An antibody against this site on the VOC domain-containing protein from the Nitrospinae/Tectomicrobia group faces a mixed chemical problem. Acidic and basic side chains lie beside aromatic and small nonpolar residues on the target's helices, while glycines leave stretches of backbone exposed. A binder has to cover this surface without leaving buried polar groups unpaired.

Target sequence: MGKIGPSGKGGIMGVIGGYHHVHIVSPDPEAVARWLGEFLGGEVTGREEPRGARNVIVRIGEAALSIRTPRPSDKIIETEGARPFGLDHICFLVDDLKAMVERMRAGGVEIAEEIFAHSGGSDAAFVVGPENVLFELIQKK

Starting antibody Fv: VH: QVQLQQSGAELVRPGASVTLSCKASGYTFDSFLIHWVKQTPVHGLEWIGTILPSDGYTAYNQKFKGKAILTAGKSSSTAYMELRSLTSEDSAVYYCTGTESNIYYWGQGTLVTVSA VL: DVVMTQTPLSLPVSLGDQASISCRSSQSFLFKRYINFFHWYLQKPGQSPNLLIYKVSNRASGVPDRFSGSGSGTDFTLKISRVEAEDLGVYFCSQMFMFQLTFGGGTKLEIK

Modelled complex:
Amino acid sequence: MGKIGPSGKGGIMGVIGGYHHVHIVSPDPEAVARWLGEFLGGEVTGREEPRGARNVIVRIGEAALSIRTPRPSDKIIETEGARPFGLDHICFLVDDLKAMVERMRAGGVEIAEEIFAHSGGSDAAFVVGPENVLFELIQKK
Amino acid sequence: QVQLQQSGAELVRPGASVTLSCKASGYTFDSFLIHWVKQTPVHGLEWIGTILPSDGYTAYNQKFKGKAILTAGKSSSTAYMELRSLTSEDSAVYYCTGTESNIYYWGQGTLVTVSA
Amino acid sequence: DVVMTQTPLSLPVSLGDQASISCRSSQSFLFKRYINFFHWYLQKPGQSPNLLIYKVSNRASGVPDRFSGSGSGTDFTLKISRVEAEDLGVYFCSQMFMFQLTFGGGTKLEIK
Repeated sequence: MGKIGPSGKGGIMGVIGGYHHVHIVSPDPEAVARWLGEFLGGEVTGREEPRGARNVIVRIGEAALSIRTPRPSDKIIETEGARPFGLDHICFLVDDLKAMVERMRAGGVEIAEEIFAHSGGSDAAFVVGPENVLFELIQKK
Repeated sequence: QVQLQQSGAELVRPGASVTLSCKASGYTFDSFLIHWVKQTPVHGLEWIGTILPSDGYTAYNQKFKGKAILTAGKSSSTAYMELRSLTSEDSAVYYCTGTESNIYYWGQGTLVTVSA
Repeated sequence: DVVMTQTPLSLPVSLGDQASISCRSSQSFLFKRYINFFHWYLQKPGQSPNLLIYKVSNRASGVPDRFSGSGSGTDFTLKISRVEAEDLGVYFCSQMFMFQLTFGGGTKLEIK
């Protein structure tokens, strides 16, 4: 009846699923959530204020993104579009890349890279989201 | 060159419906948007709604939900606006206006007169 | 809902005057790299509105350089350095944000 405790499988700790969510820090989480809803089909699934930061939780397909306000202890810098070492982009698979890119363009989204042939016969594009977050969109063939 | 050609003037009775059309020609991008706009002396220019003819996406001014229905024929590059349950408050000039590549174009306008 | 407050409603001028028209949005442009679809139109009697300035400061084709647009955030301005007779009519501002379009109330530029 015993279960492997918090150390996991045979003394090796492991991730037990995919990544759970990504956080975006923003002075206006509701505006970010509206953007995600409009362009990526995001659905707000919750709102919280843990430790005084407003947090909006958005589901996109099976993925979760959380958007929260800064806390006083955060050291926030504005990059003016520069790309420091670290997380570069978030990627989603999409069903109709051309239609999505055209709607995004029409709605004022900056297209960082126009549709191109990706490896494995897929097509891809890059778009700039709120808070300078880069999104890659891939349509498999 | 992009041109927006609107349907002709309408004289209709209260309670009826009318469908206005806006044919876009000369555009080269699938991202061509069409907005519908009402103009009256009292309210000036009022946005009714937006349609992206390439995929039928719509957004509406809440004031006009249920009053206006936007549709489009993708292959014909024609946008349509149905105005329902007309009253004298719906008497106005109605414009379609659209954009391609940062250039904005206006149709010539359609006068709708609702008269008992 | 976004409200565009346009001032003045009427602007009487003499030919050759400088003119200035203001629009204020009730909400700011939210994202730094988002395309700001803030535009100015001129409508002459019996005509459709015609695009004058797009994306805050870009003159449309055929618009003379005596027209200039500026602004950021919630405050936008159209200036005419030397008014000519062809400039008379009603000026409208507009802004689109996520397919939601709003117009100002208009400014009638007319001879005093």

All structures and outcomes described here were computed, and none was tested experimentally. Numbering runs sequentially along each chain. Antibody residues are marked heavy or light, and unmarked residues belong to the target. Each round was compared with the reference, the best design up to that point.

## Round 1: light F31L and R33L

The mutations light F31L and light R33L together scored below the starting design. Light F31 had rested against A31, V32, W35 and P130, whereas leucine only grazed that area and missed W35. Light R33 had formed a salt bridge with E110 and a hydrogen bond with N132; its replacement, capable of neither, lay against P130. Light K32 also lost its salt bridge to E80, and light Y34 its contacts with G107 and G108. New packing elsewhere apparently did not compensate.

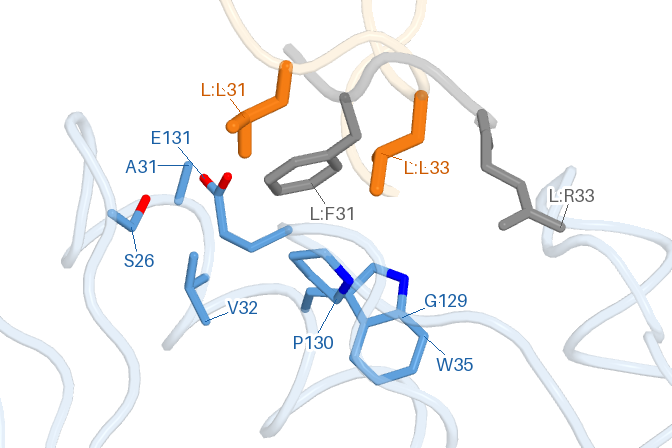
Light F31L and light R33L are shown with A31, V32, W35 and P130, with old side chains in gray, new ones in orange and target residues in blue. In every panel, a dashed line is a polar contact in that particular model; only those that persist from model to model count as bonds in the text.

## Round 2: heavy Y57F

Heavy Y57F was predicted to be tolerated, and the reference was kept. Removing the hydroxyl eliminated a hydrogen bond to E38, but the ring still lay against R103. The bond therefore seemed to contribute little, perhaps because water could satisfy the glutamate equally well.

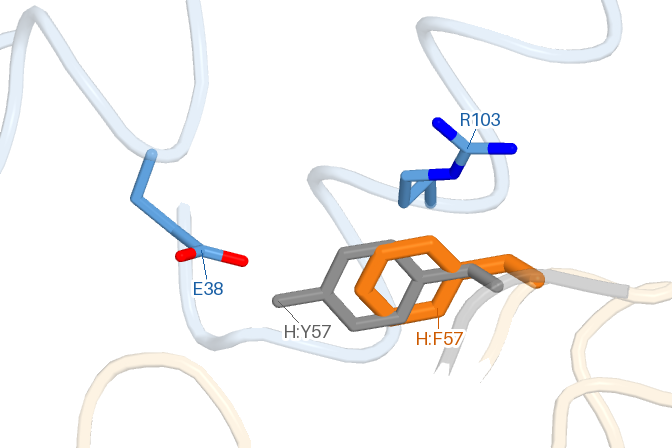
Heavy Y57F is shown beside E38 and R103.

## Round 3: light F97V

Light F97V was computed to be favorable and entered the reference. Neither residue at this CDR-L3 position made a persistent target contact. Elsewhere, light M98 gained packing with F39 and heavy Y57 with E38, while light F31 lost A31, V32 and W35. The smaller side chain may have let the loops settle differently, although the contacts offered no direct explanation.

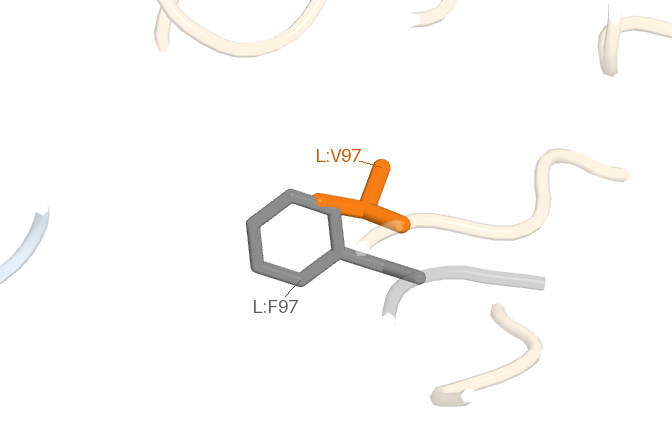
Light F97V is shown with no target residue near enough to draw.

## Round 4: heavy L33N and Y57H

With heavy L33N and heavy Y57H, the modelled interaction got weaker. Asparagine sat against A106, which leucine had only brushed. Histidine kept the packing with R103 and added a hydrogen bond to it, but lost E38. Placing more polar groups against nonpolar surface may have carried a desolvation cost, though the two effects could not be separated.

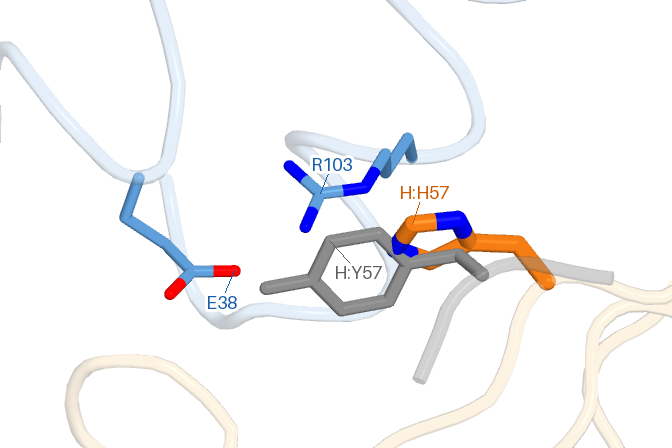
Heavy Y57H appears with E38 and R103.

## Round 5: light F31L

Light F31L alone scored level with the reference and was not adopted. In this background, neither phenylalanine nor leucine engaged the target consistently. This cast suspicion on light R33L in round 1, but only tentatively, since light F31 had still been in contact with the target in the starting design.

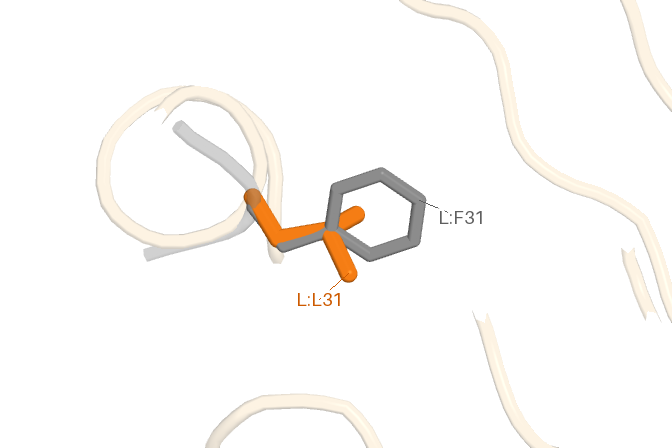
Light F31L is drawn without target residues, none being close enough.

## Round 6: light F37A

Light F37A was predicted to be damaging. The ring, in CDR-L1, had covered G108, and alanine made no lasting contact. Heavy Y57 also lost its packing with E38. Because glycine has no side chain to extend toward a partner, the antibody probably needed a large residue to reach the backbone there.

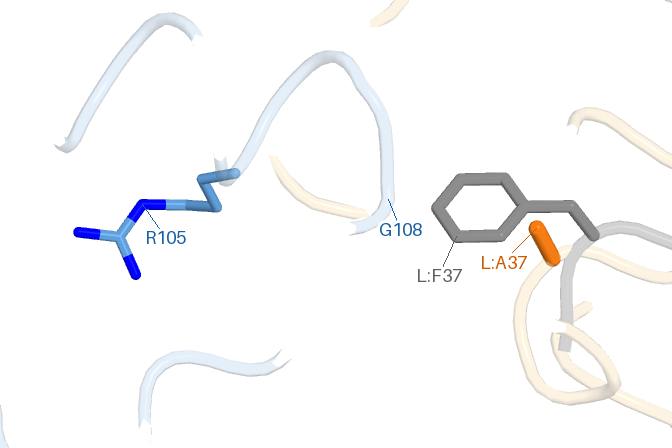
Light F37A is shown near R105 and G108.

## Round 7: heavy Y57D and light F37R

Combining heavy Y57D with light F37R was computed to be strongly unfavorable. The original rings had contacted E38 and R103, and G108, respectively, but the variant could not be placed reliably on the target. Repulsion between aspartate and E38, or burial of arginine against the glycine backbone, remained plausible conjectures.

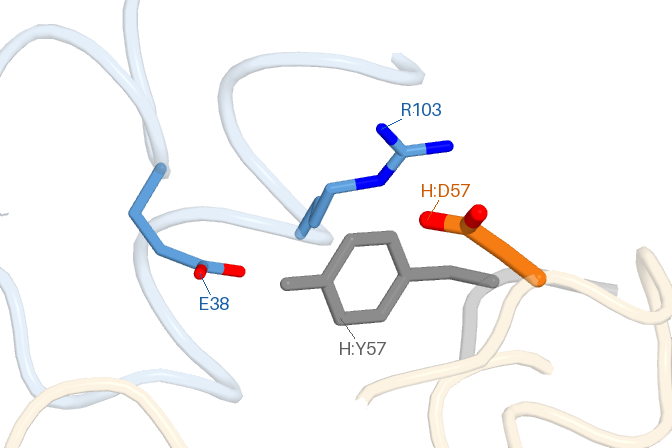
Heavy Y57D is shown with E38 and R103, the variant superimposed on the earlier design's pose.

## Round 8: heavy Y57E and light F29R

The variant carrying heavy Y57E and light F29R scored below the reference. Glutamate still lay against R103, without forming a salt bridge, and no longer met the like-charged E38. Light F29 had covered P27, D28 and A31, whereas arginine found no stable partner, and light M96 lost G107. Either mutation could have outweighed the contacts gained by light S28 and light F31.

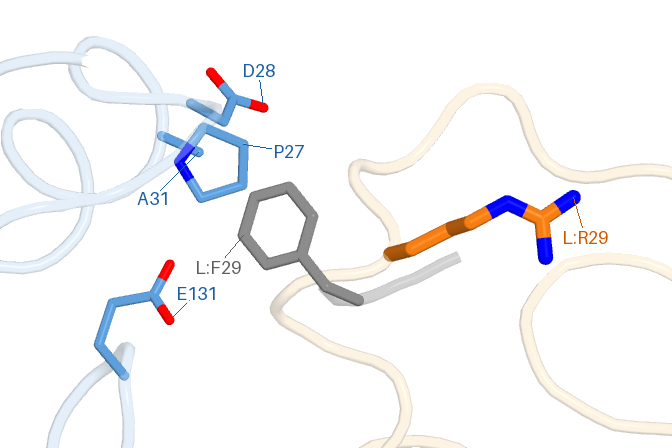
Light F29R appears with P27, D28, A31 and E131.

## Round 9: heavy D55K and light F99Y

Heavy D55K with light F99Y was predicted to be severely damaging. Heavy D55 had formed a salt bridge with R103, and light F99 had nestled among E38, F39, R103, A106 and G107. No trustworthy arrangement emerged for the variant. Lysine would presumably repel R103, and the tyrosine hydroxyl might crowd its surroundings, but neither was tested alone.

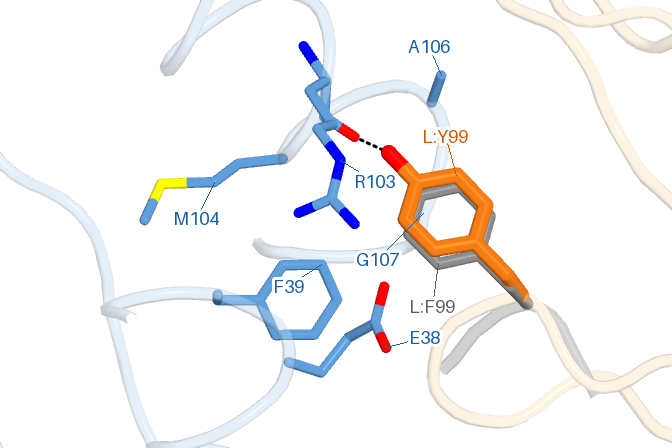
Light F99Y is shown among E38, F39, R103, A106 and G107.

## Round 10: light R33Y and F99L

The modelled interaction became much weaker with light R33Y and light F99L. The complex was too uncertain for new contacts to be read. On chemical grounds, tyrosine could not replace the salt bridge to E110, and leucine might have underfilled the space that the ring occupied between F39 and A106.

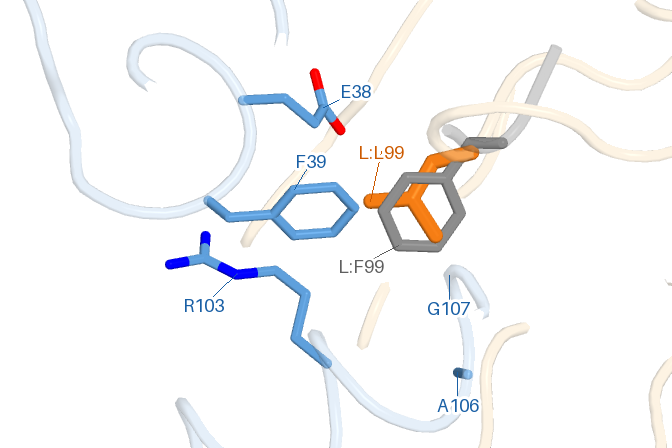
Light F99L is drawn with E38, F39, R103, A106 and G107.

## Round 11: light L30V and Q100A

Light L30V and light Q100A were together predicted to be advantageous, and both were carried forward. Where leucine had met only A31, valine fitted against A31, V32 and P130. Light F31 regained A31 and W35, and light S28 formed a hydrogen bond with D28, although heavy Y57 lost its packing with E38. The compact valine may have seated CDR-L1 better on this nonpolar patch. Light position 100 had no regular target contact before or after, but an indirect contribution could not be excluded.

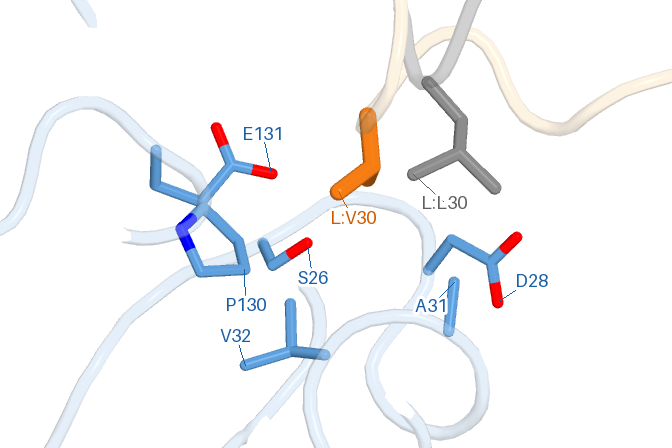
Light L30V is shown with D28, A31, V32 and P130.

## Round 12: heavy P53L and light R33N

Heavy P53L paired with light R33N scored far below the new reference. The short, neutral asparagine lost the salt bridge and only skimmed E110, V128, G129 and N132. Light S28 lost D28 and light V30 lost V32, though heavy D30 gained a salt bridge with K98. Heavy position 53 held no target contact, yet removing proline may have reshaped CDR-H2, where heavy L52 parted from A106.

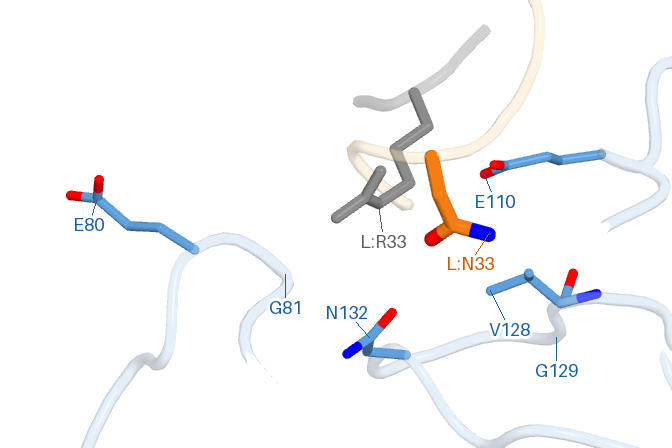
Light R33N appears with E110, V128, G129 and N132.

## Round 13: light R33G and F37Y

Light R33G and light F37Y were computed to be highly unfavorable in combination. Tyrosine preserved the packing on G108, whereas glycine gave up the salt bridge to E110. Light S28 and light V30 also lost contacts, despite gains by light F31 and light Y34. The missing charge and a looser loop seemed the likelier causes, although the added hydroxyl was not cleared.

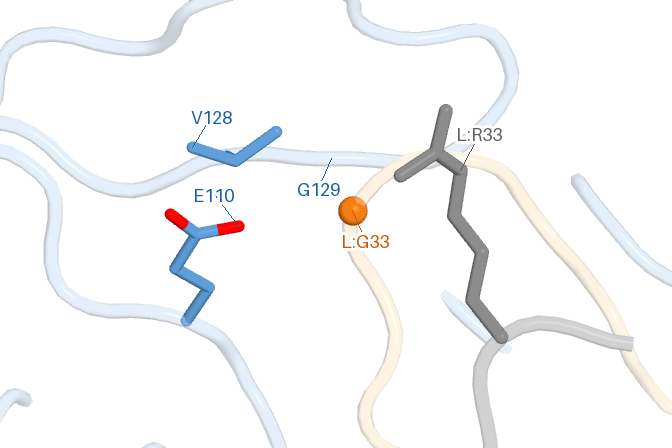
Light R33G is shown with E110, V128 and G129, the old binder superimposed on the new pose.

## Round 14: heavy F29S and T99Q

With heavy F29S and heavy T99Q, the modelled interaction got stronger, and both were retained. Neither original residue had engaged the target steadily. Serine in CDR-H1 now brushed E102, and glutamine in CDR-H3 just reached A106. Such marginal contacts did not explain the gain or assign it to either mutation.

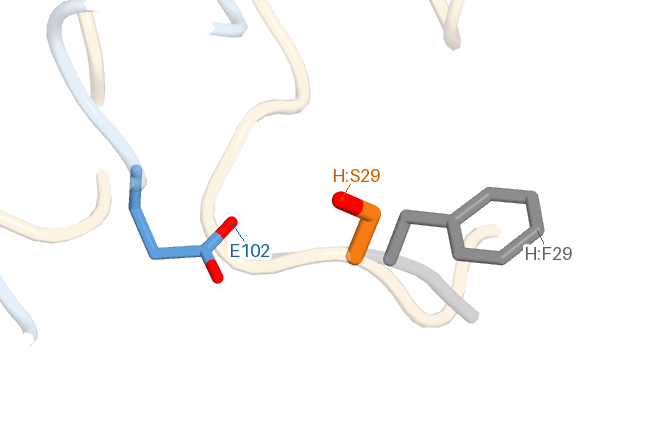
Heavy F29S is shown beside E102.

## The resulting design and the target's preferences

The best design combined heavy F29S and T99Q with light L30V, F97V and Q100A. It scored far above the start, and its interface was predicted with confidence.

Final sequence: VH: QVQLQQSGAELVRPGASVTLSCKASGYTSDSFLIHWVKQTPVHGLEWIGTILPSDGYTAYNQKFKGKAILTAGKSSSTAYMELRSLTSEDSAVYYCTGQESNIYYWGQGTLVTVSA VL: DVVMTQTPLSLPVSLGDQASISCRSSQSFVFKRYINFFHWYLQKPGQSPNLLIYKVSNRASGVPDRFSGSGSGTDFTLKISRVEAEDLGVYFCSQMVMFALTFGGGTKLEIK

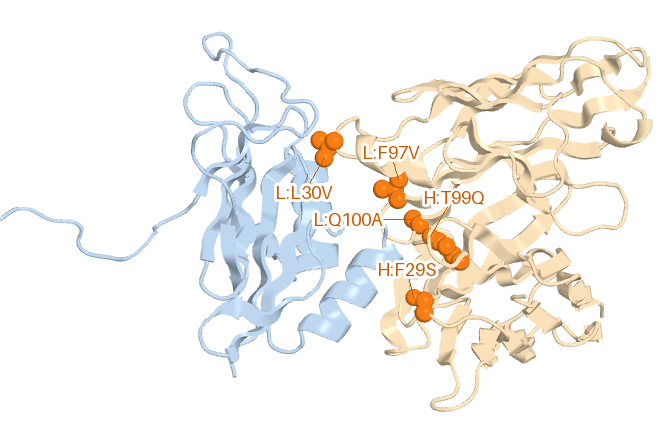
The whole final complex is shown with the target in pale blue, the antibody in pale orange and side chains that differ from the start as orange spheres.

The predictions favored nonpolar packing flanked by complementary charges. Phenylalanine at light 99 lay between the target's helices, with light M98 beside it on W35 and F39, and a ring at light 37 covered G108. Light R33 paired with E110, and heavy D55 with R103. Every variant that altered light R33, light F99 or heavy D55 scored lower, though always alongside a second mutation; only at light 37 was a loss traced to a single change.

At heavy 57, the models accepted either tyrosine or phenylalanine against R103. They preferred valine to phenylalanine at light 97 and, together with alanine at light 100, valine at light 30 against A31, V32 and P130. On this evidence, the changes to avoid were breaking the salt bridges to E110 and R103, shrinking the rings at light 37 and light 99, and replacing interface aromatics with charged side chains.